Substitutions in a nanobody designed against a Flavobacterium STAS domain protein

The target is a STAS domain-containing protein from Flavobacterium, and the sequence used may represent a single domain of it. The site is a largely helical surface with adjoining loops, where aliphatic side chains lie among polar and charged ones. All structures and binding outcomes described here come from a structure prediction model rather than from measurement.

Target sequence: MRTRVLTLKPLVMSLKITCNSEIYEINGNMGAQNINSVVNYFHSLINTHPKRIQILFEKDQEIDRICVRALYLLYKKAVSEHVVFQIFSKSKKIEKMFKDEKINHILRKVNL

Starting nanobody (VHH) sequence: EVQLVESGGGLVQAGGSLRLSCVASGITLRGLLLAWYRQPPGNERDWVATILDDLIKYADSVKGRFTVSRDNAKNTLYLQMNSLEPEDTATYYCWDTWHRIWGQGTLVTVSS

Co-folded model of the target and the binder:
Amino acid sequence: MRTRVLTLKPLVMSLKITCNSEIYEINGNMGAQNINSVVNYFHSLINTHPKRIQILFEKDQEIDRICVRALYLLYKKAVSEHVVFQIFSKSKKIEKMFKDEKINHILRKVNL
Amino acid sequence: EVQLVESGGGLVQAGGSLRLSCVASGITLRGLLLAWYRQPPGNERDWVATILDDLIKYADSVKGRFTVSRDNAKNTLYLQMNSLEPEDTATYYCWDTWHRIWGQGTLVTVSS
């Protein structure tokens, strides 16, 4: 069985997702205009039953409240499928939005 | 069987109003990440609005003119379209992101 190495560059208008060593880096602001595509992508990925999905938000990025809620739905889907789903953020704005929505318990802090 | 059925489209003069309905069967709309999209003749589908729970976001081109609402008792998603412009001419679709289901669409034609 071949180990799958993913280098992904899905084209989402105004938002770029790249995969480096099983970490999905989110570049750009996540808003309602692109959240359906993001959810569709990761929902499909969860259904392939990987051991783990890691999502990293870079510094100085923002996220709409509706998107934090949608990511929580993905997290719950991943748990139900026994997929480890980890969200990391280097952006304090994103951390604050998760806290304001009372969903910050699903964030992992990263010292990178 | 899961279905989404749009209705309420038609021909209307510029400045007029229409209310579109998206009736779901086989699934409950409450709690789902839902969206309205539209496809102008000869063009790709454009995002119109996204709703999750009580959070609703609109495309800039329709903000202030279109309103999304959901009636959970009727399992129906609505799009109220006011101050219609010829550029709003399109087939309108409701979308369920989780189940990846489109309705068949309802045509809106706005005449000058």

Residues are numbered sequentially along each chain, not by an antibody scheme. Initially, the binder's CDR2 lies against target Ala32, Asn36 and the helical stretch from Arg65 to Leu73, while CDR3 meets target residues from Asn36 to His43 and from Leu73 to Lys77. Each round modifies the incumbent, the best design so far.

Round 1 introduces L33D/T50L, and predicted binding is much weaker. In the incumbent, CDR1 Leu33 rests on target Val39, and CDR2 Thr50 hydrogen-bonds to target Asn36 and the Ala32 backbone. The variant cannot be placed reliably. A charge beside a nonpolar residue and the loss of the threonine hydroxyl are both plausible causes.

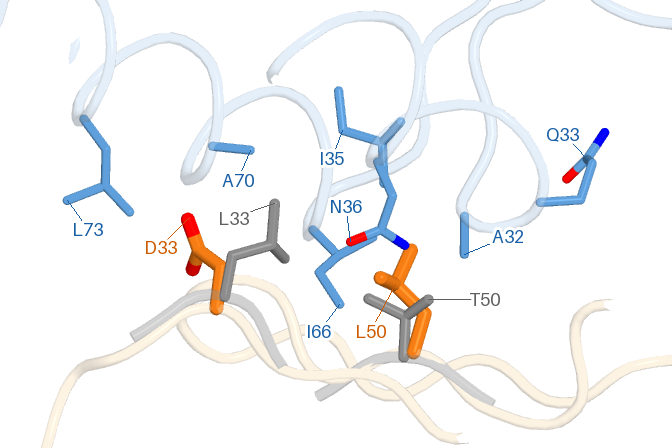
L33D/T50L laid onto the earlier pose near target Ala32, Asn36 and Ile66, with old side chains gray, new ones orange and target residues blue. The close-ups each come from a single predicted structure, whose polar contacts are dashed; the text goes by what most predictions agree on, which may be fewer bonds.

Round 2 tests I51L, which leaves predicted binding essentially unchanged. Either side chain at this CDR2 position only grazes target Ile66, so exchanging the isomers probably matters little to the interface. The starting design is retained.

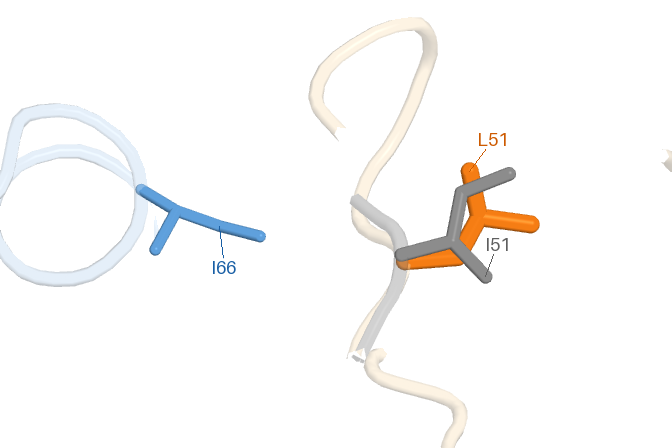
I51L beside target Ile66.

In round 3, L33I/L55I gives a poorer predicted binder and is discarded. Ile33 adds target Ala70 and Leu73 to the Val39 contact, and CDR2 Ile55 adds target Arg69 to Arg65 and Ile66. Binder Asp53 and Asp54 gain salt bridges to target Arg69 and Arg65, respectively. However, binder Thr50 loses its hydrogen bonds, which may outweigh these gains.

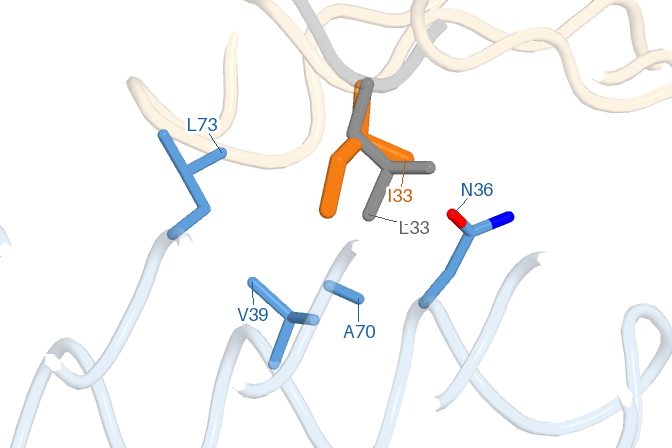
L33I with target Val39, Ala70 and Leu73.

With L52S in round 4, predicted binding is sharply reduced. CDR2 Leu52 nestles among target Ile66, Arg69, Ala70 and Leu73, whereas the serine variant has no dependable modelled position. A small polar side chain probably leaves this mostly hydrophobic patch unfilled.

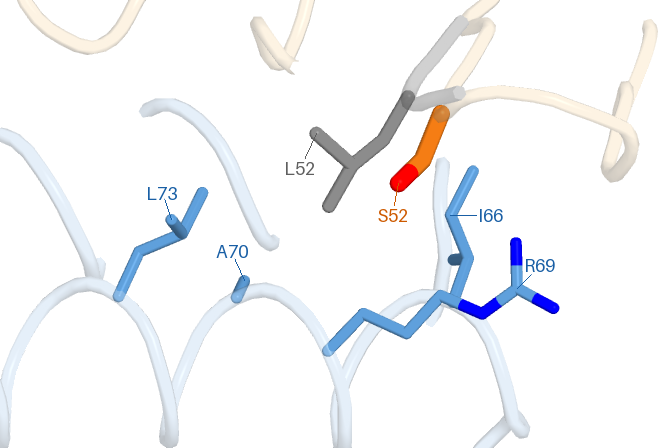
L52S with target Ile66, Arg69, Ala70 and Leu73.

Round 5 makes R100Q, and predicted binding is about the same. CDR3 Arg100 hydrogen-bonds to target Asn40; glutamine lies against that residue and bonds to target Ser44 instead. One polar contact apparently replaces another without the need for a charge. The substitution is not kept.

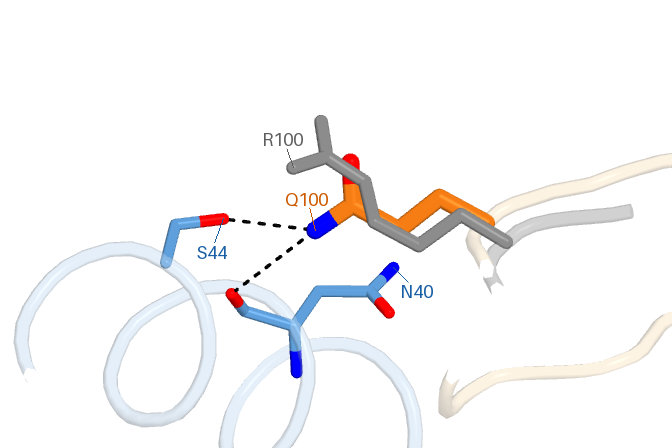
R100Q with target Asn40 and Ser44.

L33F/R100L, in round 6, is predicted to destabilize the complex. Phe33 reaches beyond target Val39 to Ile35 and Ala70, while Leu100 touches target Asn40 but cannot replace the arginine's hydrogen bond. Either the bulkier ring or the missing bond could be responsible.

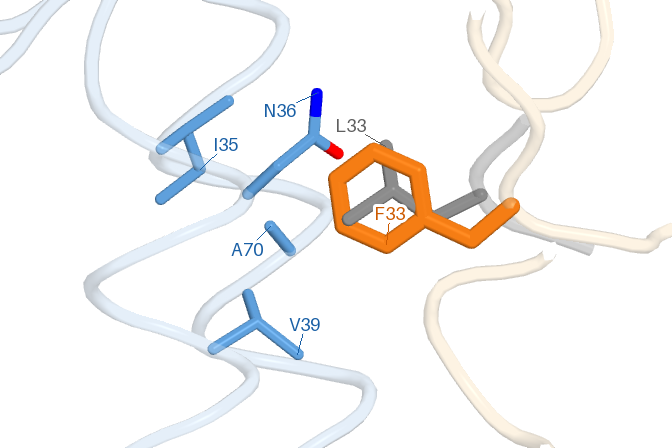
L33F with target Ile35, Val39 and Ala70.

Round 7 combines L33S/L52V and yields a much poorer predicted binder. The leucines that cover target Val39 and the patch around Ile66 and Leu73 both become shorter, and the variant's placement is uncertain. Lost hydrophobic contact is a likely explanation.

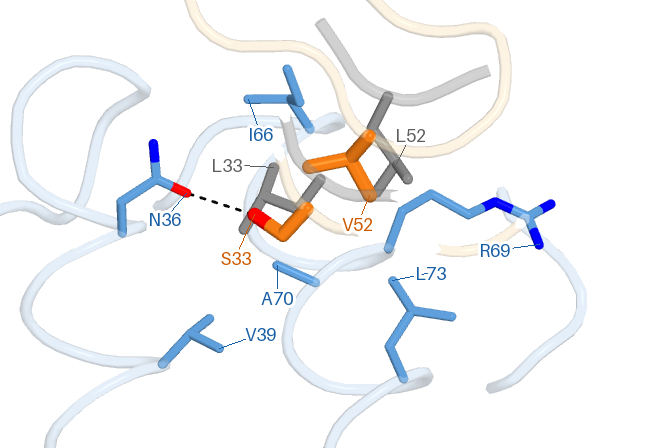
L33S/L52V with target Val39, Ile66 and Leu73.

In round 8, L33V/L55V greatly reduces predicted binding. No reliable arrangement emerges to replace the leucine contacts with target Val39, Arg65 and Ile66. Valine is also nonpolar, which suggests that reach or shape matters at one or both positions.

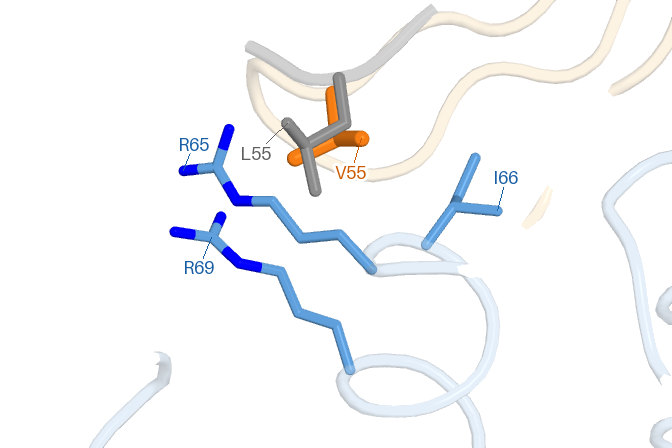
L55V with target Arg65, Ile66 and Arg69.

Round 9 introduces K57R/T97Y, with predicted binding roughly unchanged. CDR2 Lys57 contacts target Ala32; arginine adds target Ile66 and a salt bridge to Asp64. In CDR3, Tyr97 gains target Ile35 but gives up the threonine's hydrogen bond to Asn36, and binder Thr50 loses its bonds too. Gains and losses may cancel, and the starting design remains the incumbent.

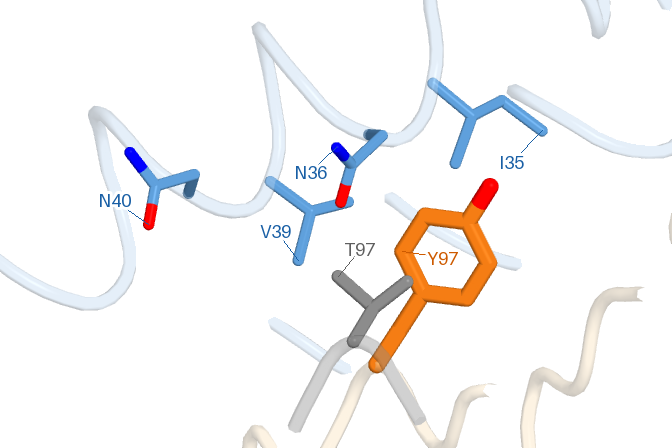
T97Y with target Ile35, Asn36 and Val39.

Round 10 tests K57Y/R100K, and predicted binding is stronger. Tyr57 keeps the contact with target Ala32, extends over Asp64 and Ile66, and hydrogen-bonds to the Arg65 backbone. Lys100 rests against target Asn40, the arginine's former bonding partner, and bonds to Ser44. Binder Asp54 also gains a salt bridge to target Arg69. The ring's broader coverage may help, although neither substitution is tested alone. Both are carried forward.

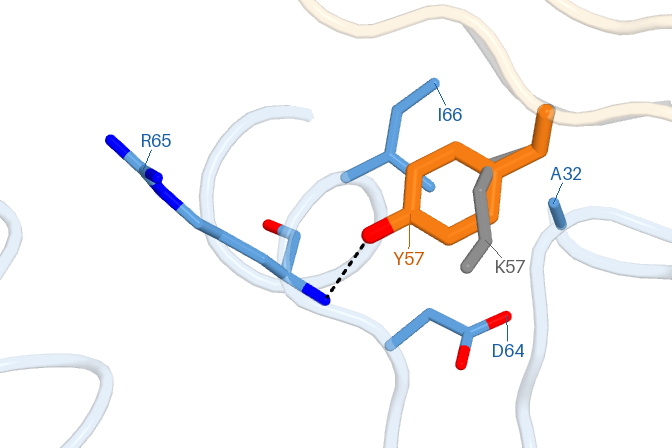
K57Y with target Ala32, Asp64, Arg65 and Ile66.

In round 11, L52Y/L55V is predicted to destabilize the complex severely and is discarded. Tyr52 loses the leucine's contact with target Ala70, Val55 keeps the same partners, and a hydrogen bond between binder Tyr37 and target Asn36 disappears. The ring may fit the patch poorly, or the shorter valine may sit less snugly.

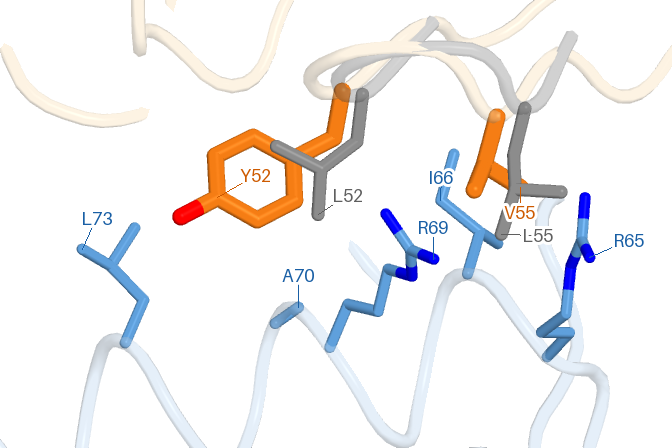
L52Y/L55V with target Arg65, Ile66, Arg69, Ala70 and Leu73.

With L32S/D54E in round 12, predicted binding is improved, and the variant becomes the incumbent. Neither leucine nor serine at binder position 32 touches the target consistently. Glu54 preserves the aspartate's salt bridge to target Arg69, and binder Leu52 loses contact with target Ala70. These contacts do not explain the improvement.

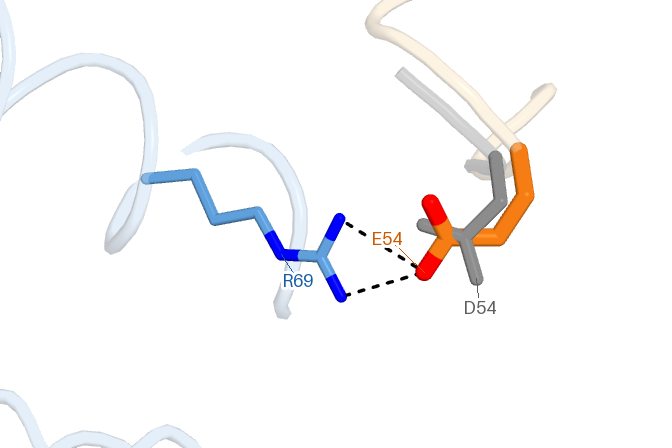
D54E with target Arg69.

Round 13 makes I51P/L55G, and predicted binding is far weaker. Binder Ile51 only brushes target Ile66, but Leu55 lies across Arg65, Ile66 and Arg69. The variant cannot be positioned with confidence and is dropped. Glycine removes the leucine side chain, and either new residue could alter the CDR2 backbone.

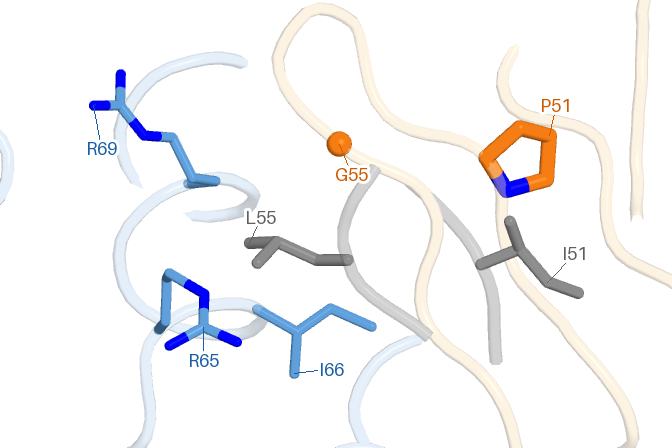
I51P/L55G with target Arg65, Ile66 and Arg69.

W95L, in round 14, gives a better predicted binder and is kept. In the incumbent, CDR3 Trp95 makes only glancing contact with target Asn36 and Asn40, whereas leucine settles against Asn36. Binder Leu33 also reaches target Asn36, and Leu52 regains target Ala70. Binder Trp98 now hydrogen-bonds to target His43 through its backbone, although Tyr37 loses its bond to target Asn36. The smaller side chain may let neighboring residues seat more closely.

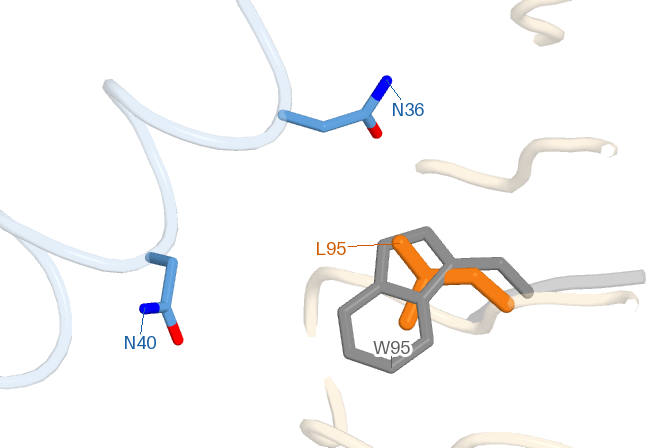
W95L with target Asn36 and Asn40.

In round 15, L33I/K100R reduces predicted binding and is set aside. Arg100, like lysine, hydrogen-bonds to target Asn40 and Ser44, but lacks the bond to the Asn40 backbone. Ile33 trades target Asn36 for Ala70 and Leu73, while binder Leu52 loses that alanine. Either the shifted packing or the lost bond may be the cost.

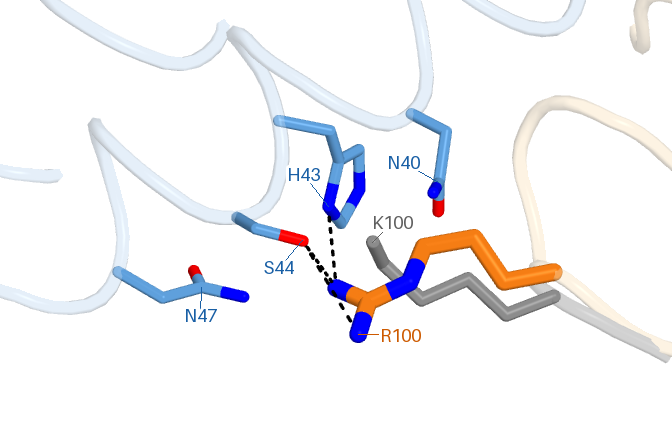
K100R with target Asn40, His43 and Ser44.

Round 16 introduces Y57L/T97V, and predicted binding is much weaker. The variant, whose placement is unreliable, lacks the ring that covers target Ala32, Asp64 and Ile66. Valine resembles threonine in shape but has no hydroxyl to bond with target Asn36. Both losses could contribute.

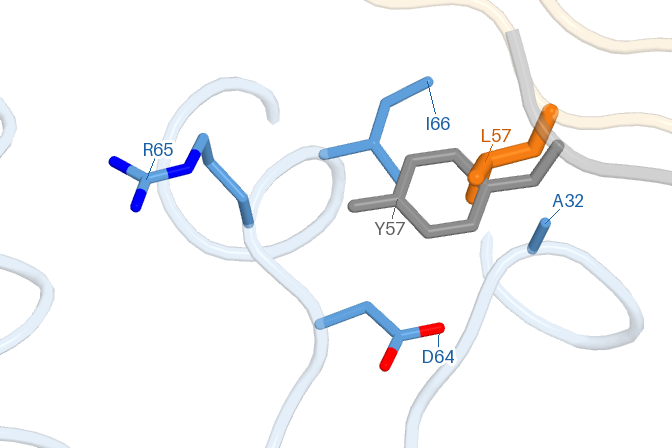
Y57L with target Ala32, Asp64 and Ile66.

The best design is the round 14 variant, which carries L32S/D54E/K57Y/W95L/R100K. It is a far better predicted binder than the starting nanobody, and its interface is modelled with confidence.

Final sequence: EVQLVESGGGLVQAGGSLRLSCVASGITLRGSLLAWYRQPPGNERDWVATILDELIYYADSVKGRFTVSRDNAKNTLYLQMNSLEPEDTATYYCLDTWHKIWGQGTLVTVSS

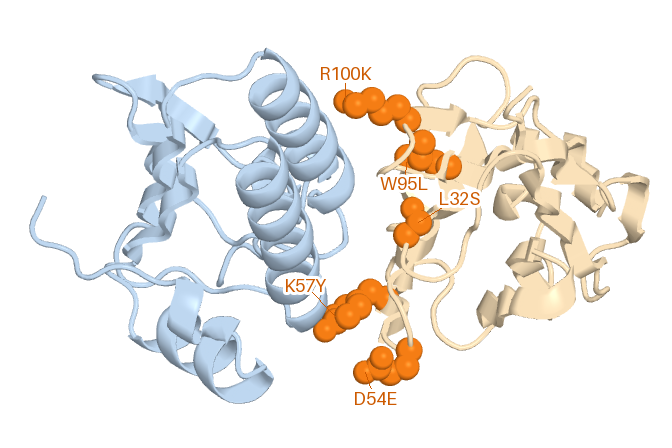
The final complex, with the target pale blue, the binder pale orange and side chains that differ from the start as orange spheres.

The predictions favor leucines at binder positions 33, 52 and 55, covering target Val39 and the helix from Arg65 to Leu73. The evidence is most direct for Leu52; every replacement at 33 or 55 accompanies weaker predicted binding, but always alongside another substitution. Binder Trp47, against target Ala32 and Gln33, and Trp98, against target Val39, His43, Leu73, Leu74 and Lys77, extend the interface, though neither is varied.

Around this core, the favored design has hydroxyls at binder positions 50 and 97 for target Asn36, an aromatic ring at 57, an acid at 54 for target Arg69, and a hydrogen-bond donor at 100 for target Asn40 and Ser44. Leucine is preferred to tryptophan at 95. The predictions argue against shortening, enlarging or adding polarity to the core leucines, and against combinations that put aliphatic residues at 50, 97 or 100, or proline and glycine into CDR2. Extra contacts alone do not ensure stronger predicted binding, particularly when existing hydrogen bonds are lost.